User: The target is the hydrogenase assembly protein HypC from Candidatus Komeilibacteria.

Target sequence: MCFTIPRKIVSVHGTVAVLEDGTEADIEGIPGCRPDDYLFVTSGIAIERIDKDDGDASRRLIKKTYVEISNRN

Starting nanobody sequence: QVQLQESGGGLVQAGGSLRLSCAASGRTSSSVATGWFRQAPGKEREFVAAIVVENGRTYDADSVKGRFAISRDNAKNTVYLQMNSLKPEDTAVYYCAALAFILEGGYYFLELYWGQGTQVTVSS

Expert: All structures and binding outcomes here are computer predictions, not measurements.

User: The first round is L110F. In the binder's CDR3 loop, L110 rests against target F3, I5, I62 and I69, and its backbone hydrogen-bonds to that of target T4. What happens to predicted affinity?

Expert: It falls sharply, and the variant has no reliable placement on the target. Phenylalanine keeps the hydrophobic character, but its rigid ring is probably too bulky for this spot. The starting design remains the parent sequence.

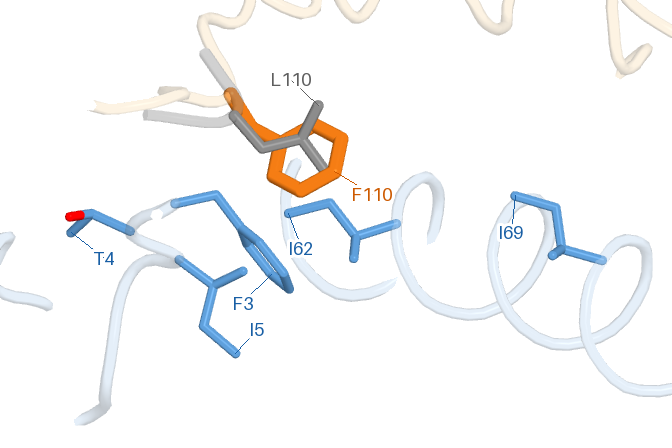
L110F beside target F3, T4, I5, I62 and I69, with the old side chain in gray, the new one in orange and target residues in blue. These views use one predicted model apiece and draw its polar contacts as dashes; the text follows the consensus of the predictions, so the two can differ.

User: Binder L99, also in CDR3, touches L61 and I62 on a target helix. Would you expect L99D to loosen the binder's hold?

Expert: Yes, the predicted hold loosens greatly, and the replacement is dropped. The complex is too uncertain to show new contacts. Burying a charge against hydrophobic side chains would strip it of water with little in return, which likely explains the loss.

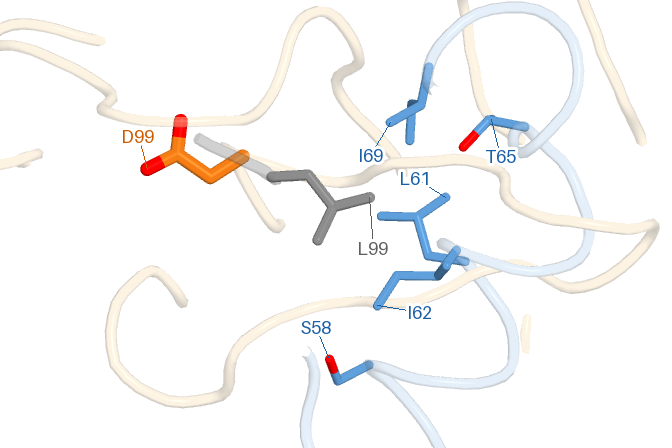
L99D laid onto the parent's pose, near target S58, L61, I62, T65 and I69.

User: Next, L99M and L110M together replace both of those leucines, which face the target's hydrophobic surface around F3, L61 and I62. Can the pair be regarded as beneficial for predicted engagement?

Expert: No, it is predicted to be highly detrimental, with no dependable bound arrangement, so both leucines stay. Methionine is longer and more flexible and may fit less neatly, but the loss cannot be assigned to either replacement alone.

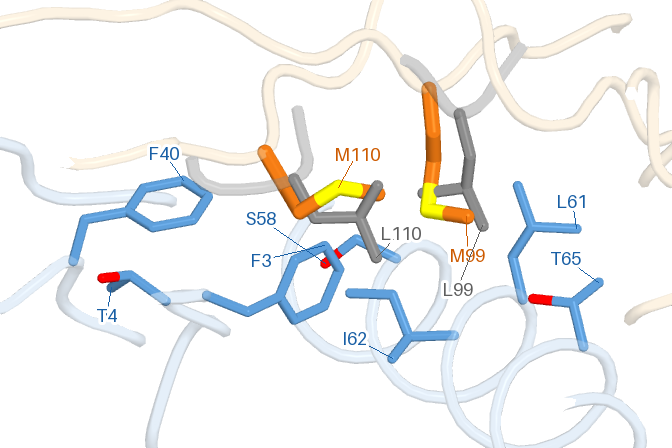
L99M and L110M with target F3, T4, F40, S58, L61, I62 and T65.

User: G35, in the binder's CDR1, only grazes target L61. Is the G35I variant predicted to bind worse than the parent sequence?

Expert: Yes, far worse, and the prediction cannot settle where it sits. Glycine's small size may leave room for the target helix or neighboring binder side chains, which isoleucine would crowd. G35 is kept.

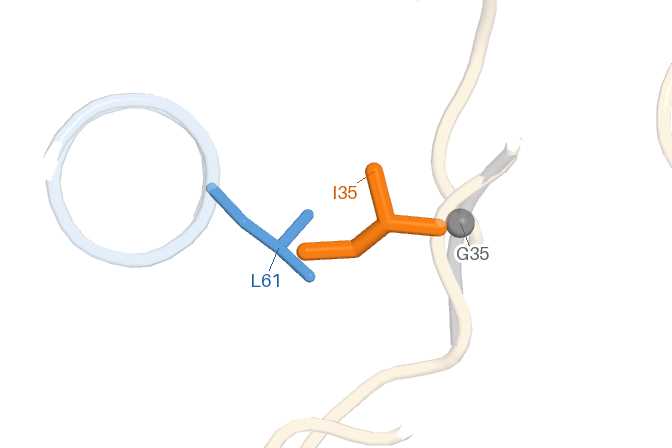
G35I superimposed on the parent's pose, beside target L61.

User: L110G removes the binder side chain that meets target F3, I5, I62 and I69. What does that do to computed affinity?

Expert: Computed affinity drops steeply, leaving no trustworthy complex, and the parent sequence stands. Glycine probably gives up hydrophobic contact while making the backbone that pairs with target T4 too flexible.

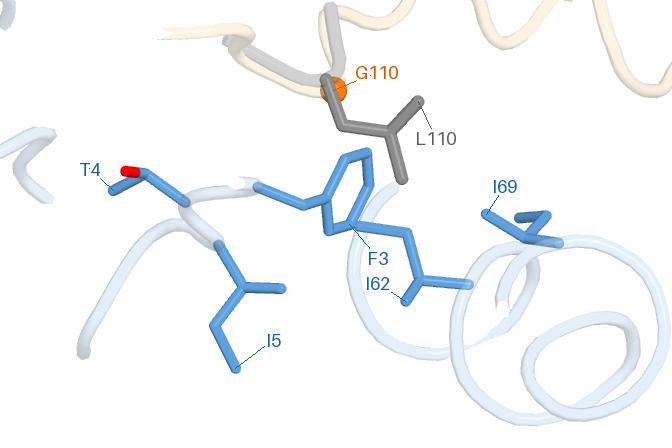
L110G among target F3, T4, I5, I62 and I69.

User: In CDR3, binder F101 contacts target M1, F3, I69 and R72, while binder Y107 touches target T42 and hydrogen-bonds to S43. Would you expect F101L with Y107K to loosen the hold?

Expert: No, the pair tightens the predicted hold, and this variant becomes the parent sequence. L101 keeps contact with target F3, and K107 just brushes target T4 and T42. Elsewhere, binder W114 now touches and hydrogen-bonds to target D54, while binder Y108 and F109 lose target F3 and T42, respectively.

The replaced residues touch less than before, so their contacts don't explain the gain. The binder may settle more comfortably as a whole, and neither replacement can take the credit alone.

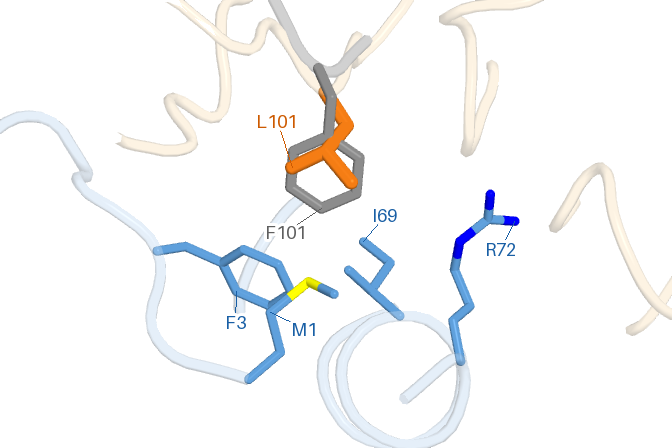
F101L with target M1, F3, I69 and R72.

User: Binder F109, in CDR3, lies against target T4 and the strand residues F40 and I47. Is F109T beneficial for modelled engagement?

Expert: No, it is strongly detrimental in the prediction and is discarded. T109 reaches only target F40, although binder Y108 regains target F3. A small, partly polar side chain probably covers this hydrophobic patch poorly.

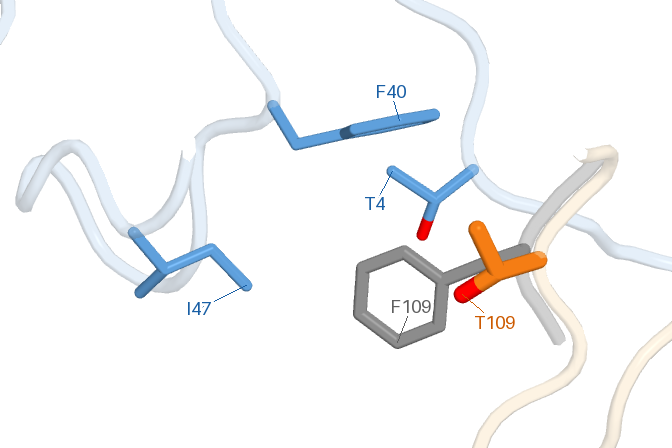
F109T facing target T4, F40 and I47.

User: Its binder neighbor Y108 leans on target M1 and makes a backbone hydrogen bond with target T4. Is Y108S expected to bind worse than the parent sequence?

Expert: No, they're comparable in predicted binding, and the parent sequence keeps Y108. Serine loses target M1 but preserves the backbone bond, suggesting that the main chain matters more here than the ring. A hydrogen bond to target E68 also passes from binder Y59 to binder N55.

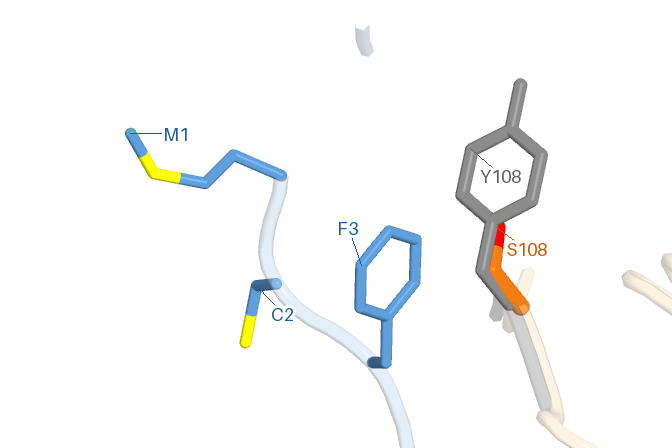
Y108S alongside target M1, C2 and F3.

User: Back at binder L99, against target L61 and I62, what happens to predicted affinity when L99W is introduced?

Expert: It falls a long way, and no convincing complex emerges. Tryptophan is hydrophobic but probably too large to fit against the helix. Together with the aspartate result, this suggests that both size and chemistry matter, and L99 stays.

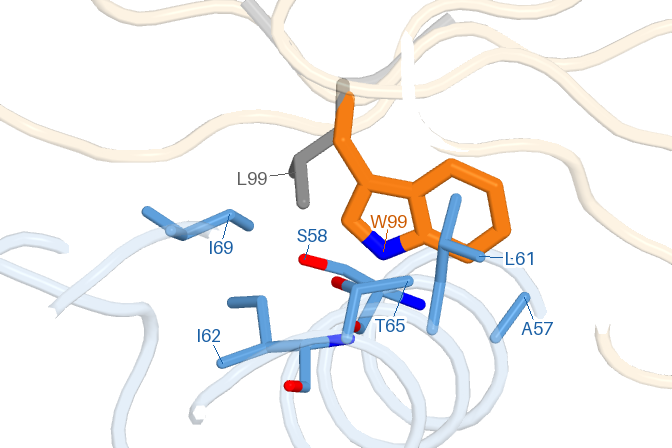
L99W laid onto the parent's pose, with target A57, S58, L61, I62, T65 and I69.

User: Binder F109 covers target T4, F40 and I47, and binder L110 now touches target F3 and I62 while pairing with the T4 backbone. Would you expect F109M with L110Q to weaken the grip?

Expert: Yes, the modelled grip is much weaker, and neither replacement is kept. The binder's position is unresolved. Glutamine's polar amide may be unwelcome among hydrophobic residues, though the methionine could also contribute.

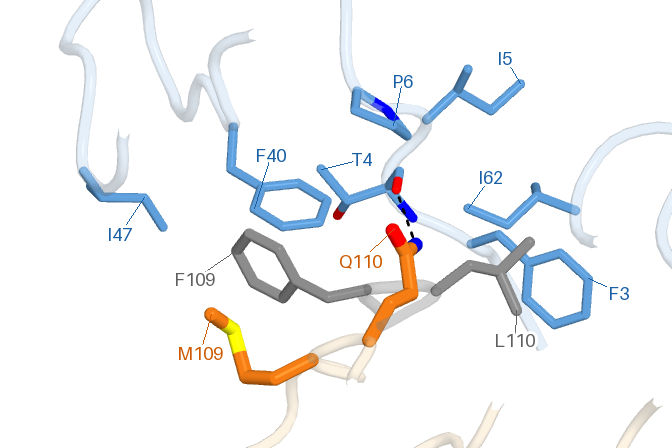
F109M and L110Q near target F3, T4, I5, P6, F40, I47 and I62.

User: R57, in the binder's CDR2, forms a salt bridge with target E68. Can R57S be counted as a benefit to predicted engagement?

Expert: No, predicted engagement suffers badly, so R57 remains. Serine makes no lasting contact with the target. Binder F47 also loses target K64, and binder V52 loses target T65 and E68. Meanwhile, binder A33 and F37 pick up target L61, and binder L112 picks up target D54. The salt bridge seems to anchor this side of the interface, with the binder shifting once it is gone.

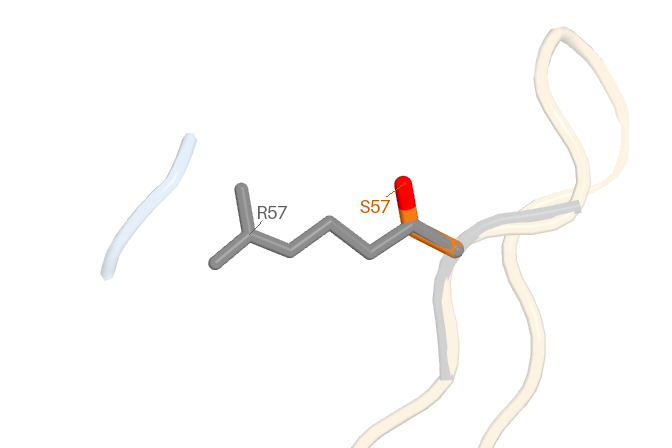
R57S, with the parent binder laid onto the variant's pose and no target residue near enough to draw.

User: F109I returns to the binder position that covers target T4, F40 and I47. Is this variant's predicted binding worse than that of the parent sequence?

Expert: No, the predictions are about level, and F109 is retained. I109 touches only target F40. Binder F37 gains target L61 and binder Y108 gains target F3, while binder E111 loses target F40.

Threonine also reaches only F40 on the target yet fares far worse, so that contact doesn't explain the difference. Isoleucine's larger, wholly nonpolar side chain plausibly shields the patch better.

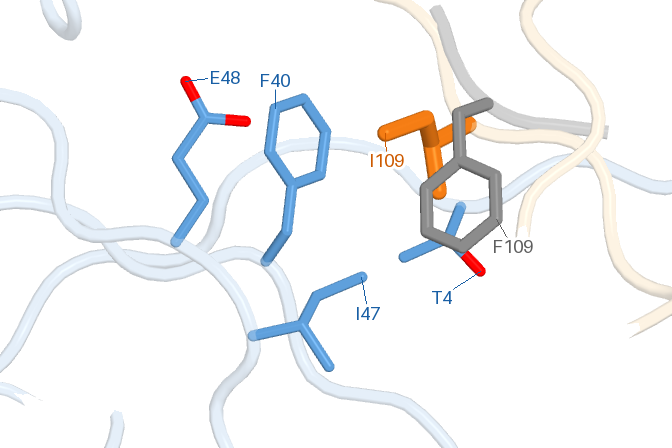
F109I with target T4, F40, I47 and E48.

User: Binder V52, in CDR2, sits against target T65 and E68. How does computed affinity respond to V52T?

Expert: Computed affinity holds steady, and the parent sequence is unchanged. Threonine has nearly the shape of valine and keeps the same contacts, and these polar neighbors probably tolerate its hydroxyl. Target E68 also gains packing from binder R57 and takes a hydrogen bond from binder N55 in place of Y59.

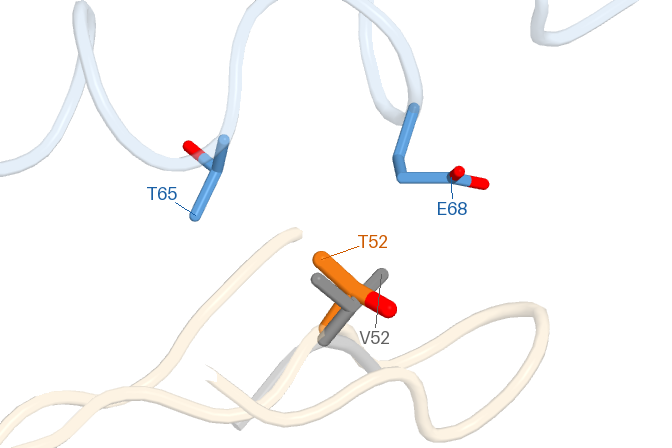
V52T next to target T65 and E68.

User: L110A shortens the binder residue that touches target F3 and I62 and pairs with the T4 backbone. Would you expect it to loosen the hold?

Expert: No, it tightens the predicted hold, and L110A joins the parent sequence. Alanine still reaches target F3 and I62 and keeps the backbone bond, while binder Y108 regains target F3.

A methyl group may supply enough hydrophobic contact and let the loop sit snugly, without the flexibility of glycine or the bulk of phenylalanine. Those two replacements come from the earlier parent sequence, however, so the comparison is imperfect.

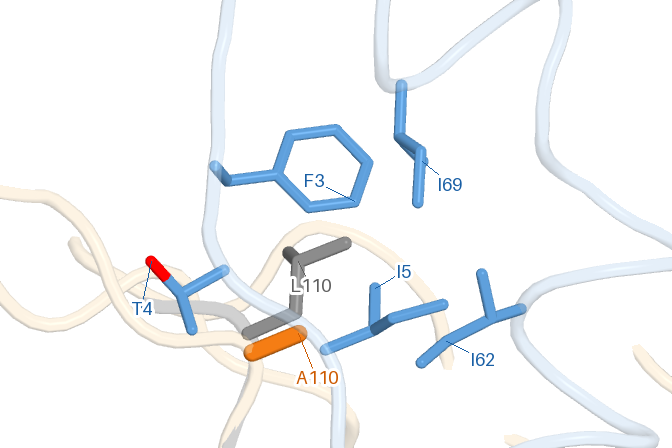
L110A beside target F3, T4, I5, I62 and I69.

User: Binder E111, in CDR3, touches target F40 and lies near the like charge of target E48. Can E111W be regarded as beneficial for modelled engagement?

Expert: No, it is predicted to be very detrimental, and E111 stays. No reliable complex is available to show why. Removing the charge should ease any repulsion, but tryptophan may be too bulky or may distort the loop.

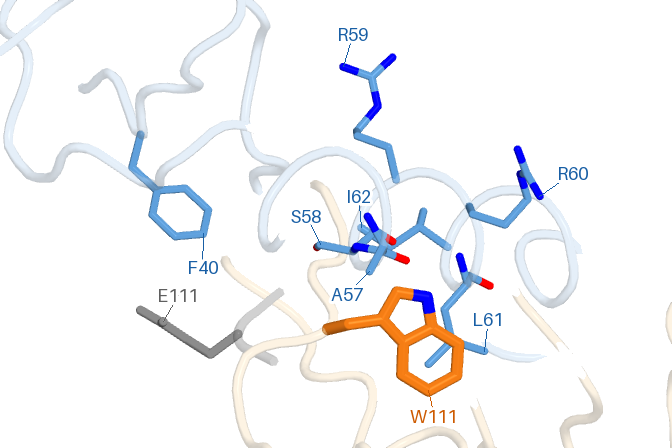
E111W overlaid on the parent's pose, with target F40 and A57 through I62.

User: S29, in the binder's CDR1, makes only glancing contact with target R72. Is S29K predicted to bind worse than the parent sequence?

Expert: No, they come out comparable, and the replacement is not carried forward. Lysine finds no consistent partner on the target and probably points into solvent at the edge of the interface.

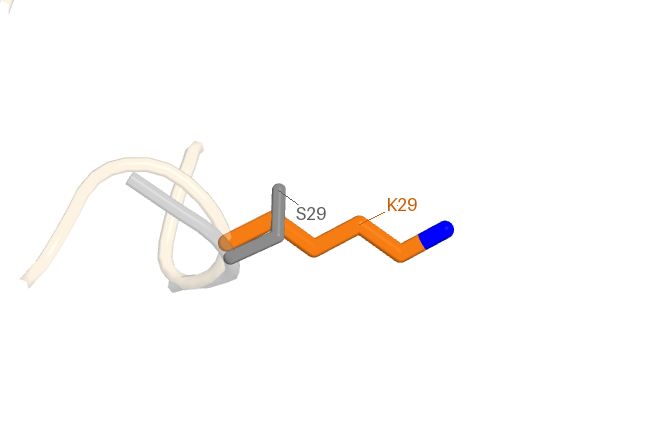
S29K, with no target residue close enough to be shown.

User: Binder L101 now contacts target M1 and F3, and binder F109 still meets target T4, F40 and I47. What happens to predicted affinity with L101K and F109Y together?

Expert: It falls heavily, with no well-defined complex, and the pair is set aside. Lysine brings a charge and tyrosine a hydroxyl to largely hydrophobic surfaces. Either could be costly, and this round doesn't separate them.

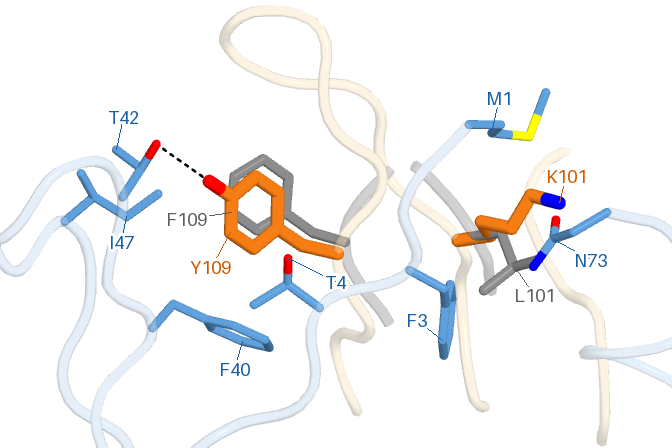
L101K and F109Y with target M1, F3, T4, F40, T42, I47 and N73.

User: Which design comes out best overall?

Expert: The one carrying F101L, Y107K and L110A. It is predicted to bind far better than the starting design, with moderate confidence in the modelled interface.

Final sequence: QVQLQESGGGLVQAGGSLRLSCAASGRTSSSVATGWFRQAPGKEREFVAAIVVENGRTYDADSVKGRFAISRDNAKNTVYLQMNSLKPEDTAVYYCAALALILEGGKYFAELYWGQGTQVTVSS

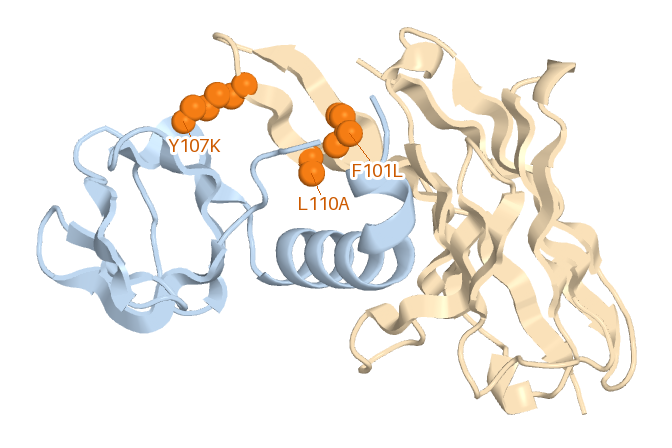
The whole final complex, with the target in pale blue, the binder in pale orange and the side chains from F101L, Y107K and L110A as orange spheres.

User: What does this target want from a binder?

Expert: The predictions favor a CDR3 that pairs its backbone with target T4, through binder positions 108 and 110, and presents hydrophobic side chains of fitting size. That means alanine at 110 against target F3 and I62, leucine at 99 against target L61 and I62, and phenylalanine or isoleucine at 109 against target F40. Binder L101 and K107 are supported only as a pair.

Outside CDR3, the predictions favor keeping binder G35 and the salt bridge from binder R57 to target E68. The binder's framework adds salt bridges from E44 and R45 to target K52 and D54, and helix contacts from F37, F47 and W114, though no round tests these. There is some latitude at binder positions 29, 52 and 108.

In the binder, the predictions argue against aspartate or tryptophan at 99, glycine or phenylalanine at 110, threonine at 109, isoleucine at 35, serine at 57 and tryptophan at 111. Overall, they favor a snug nonpolar center flanked by salt bridges, without added bulk or buried polar groups.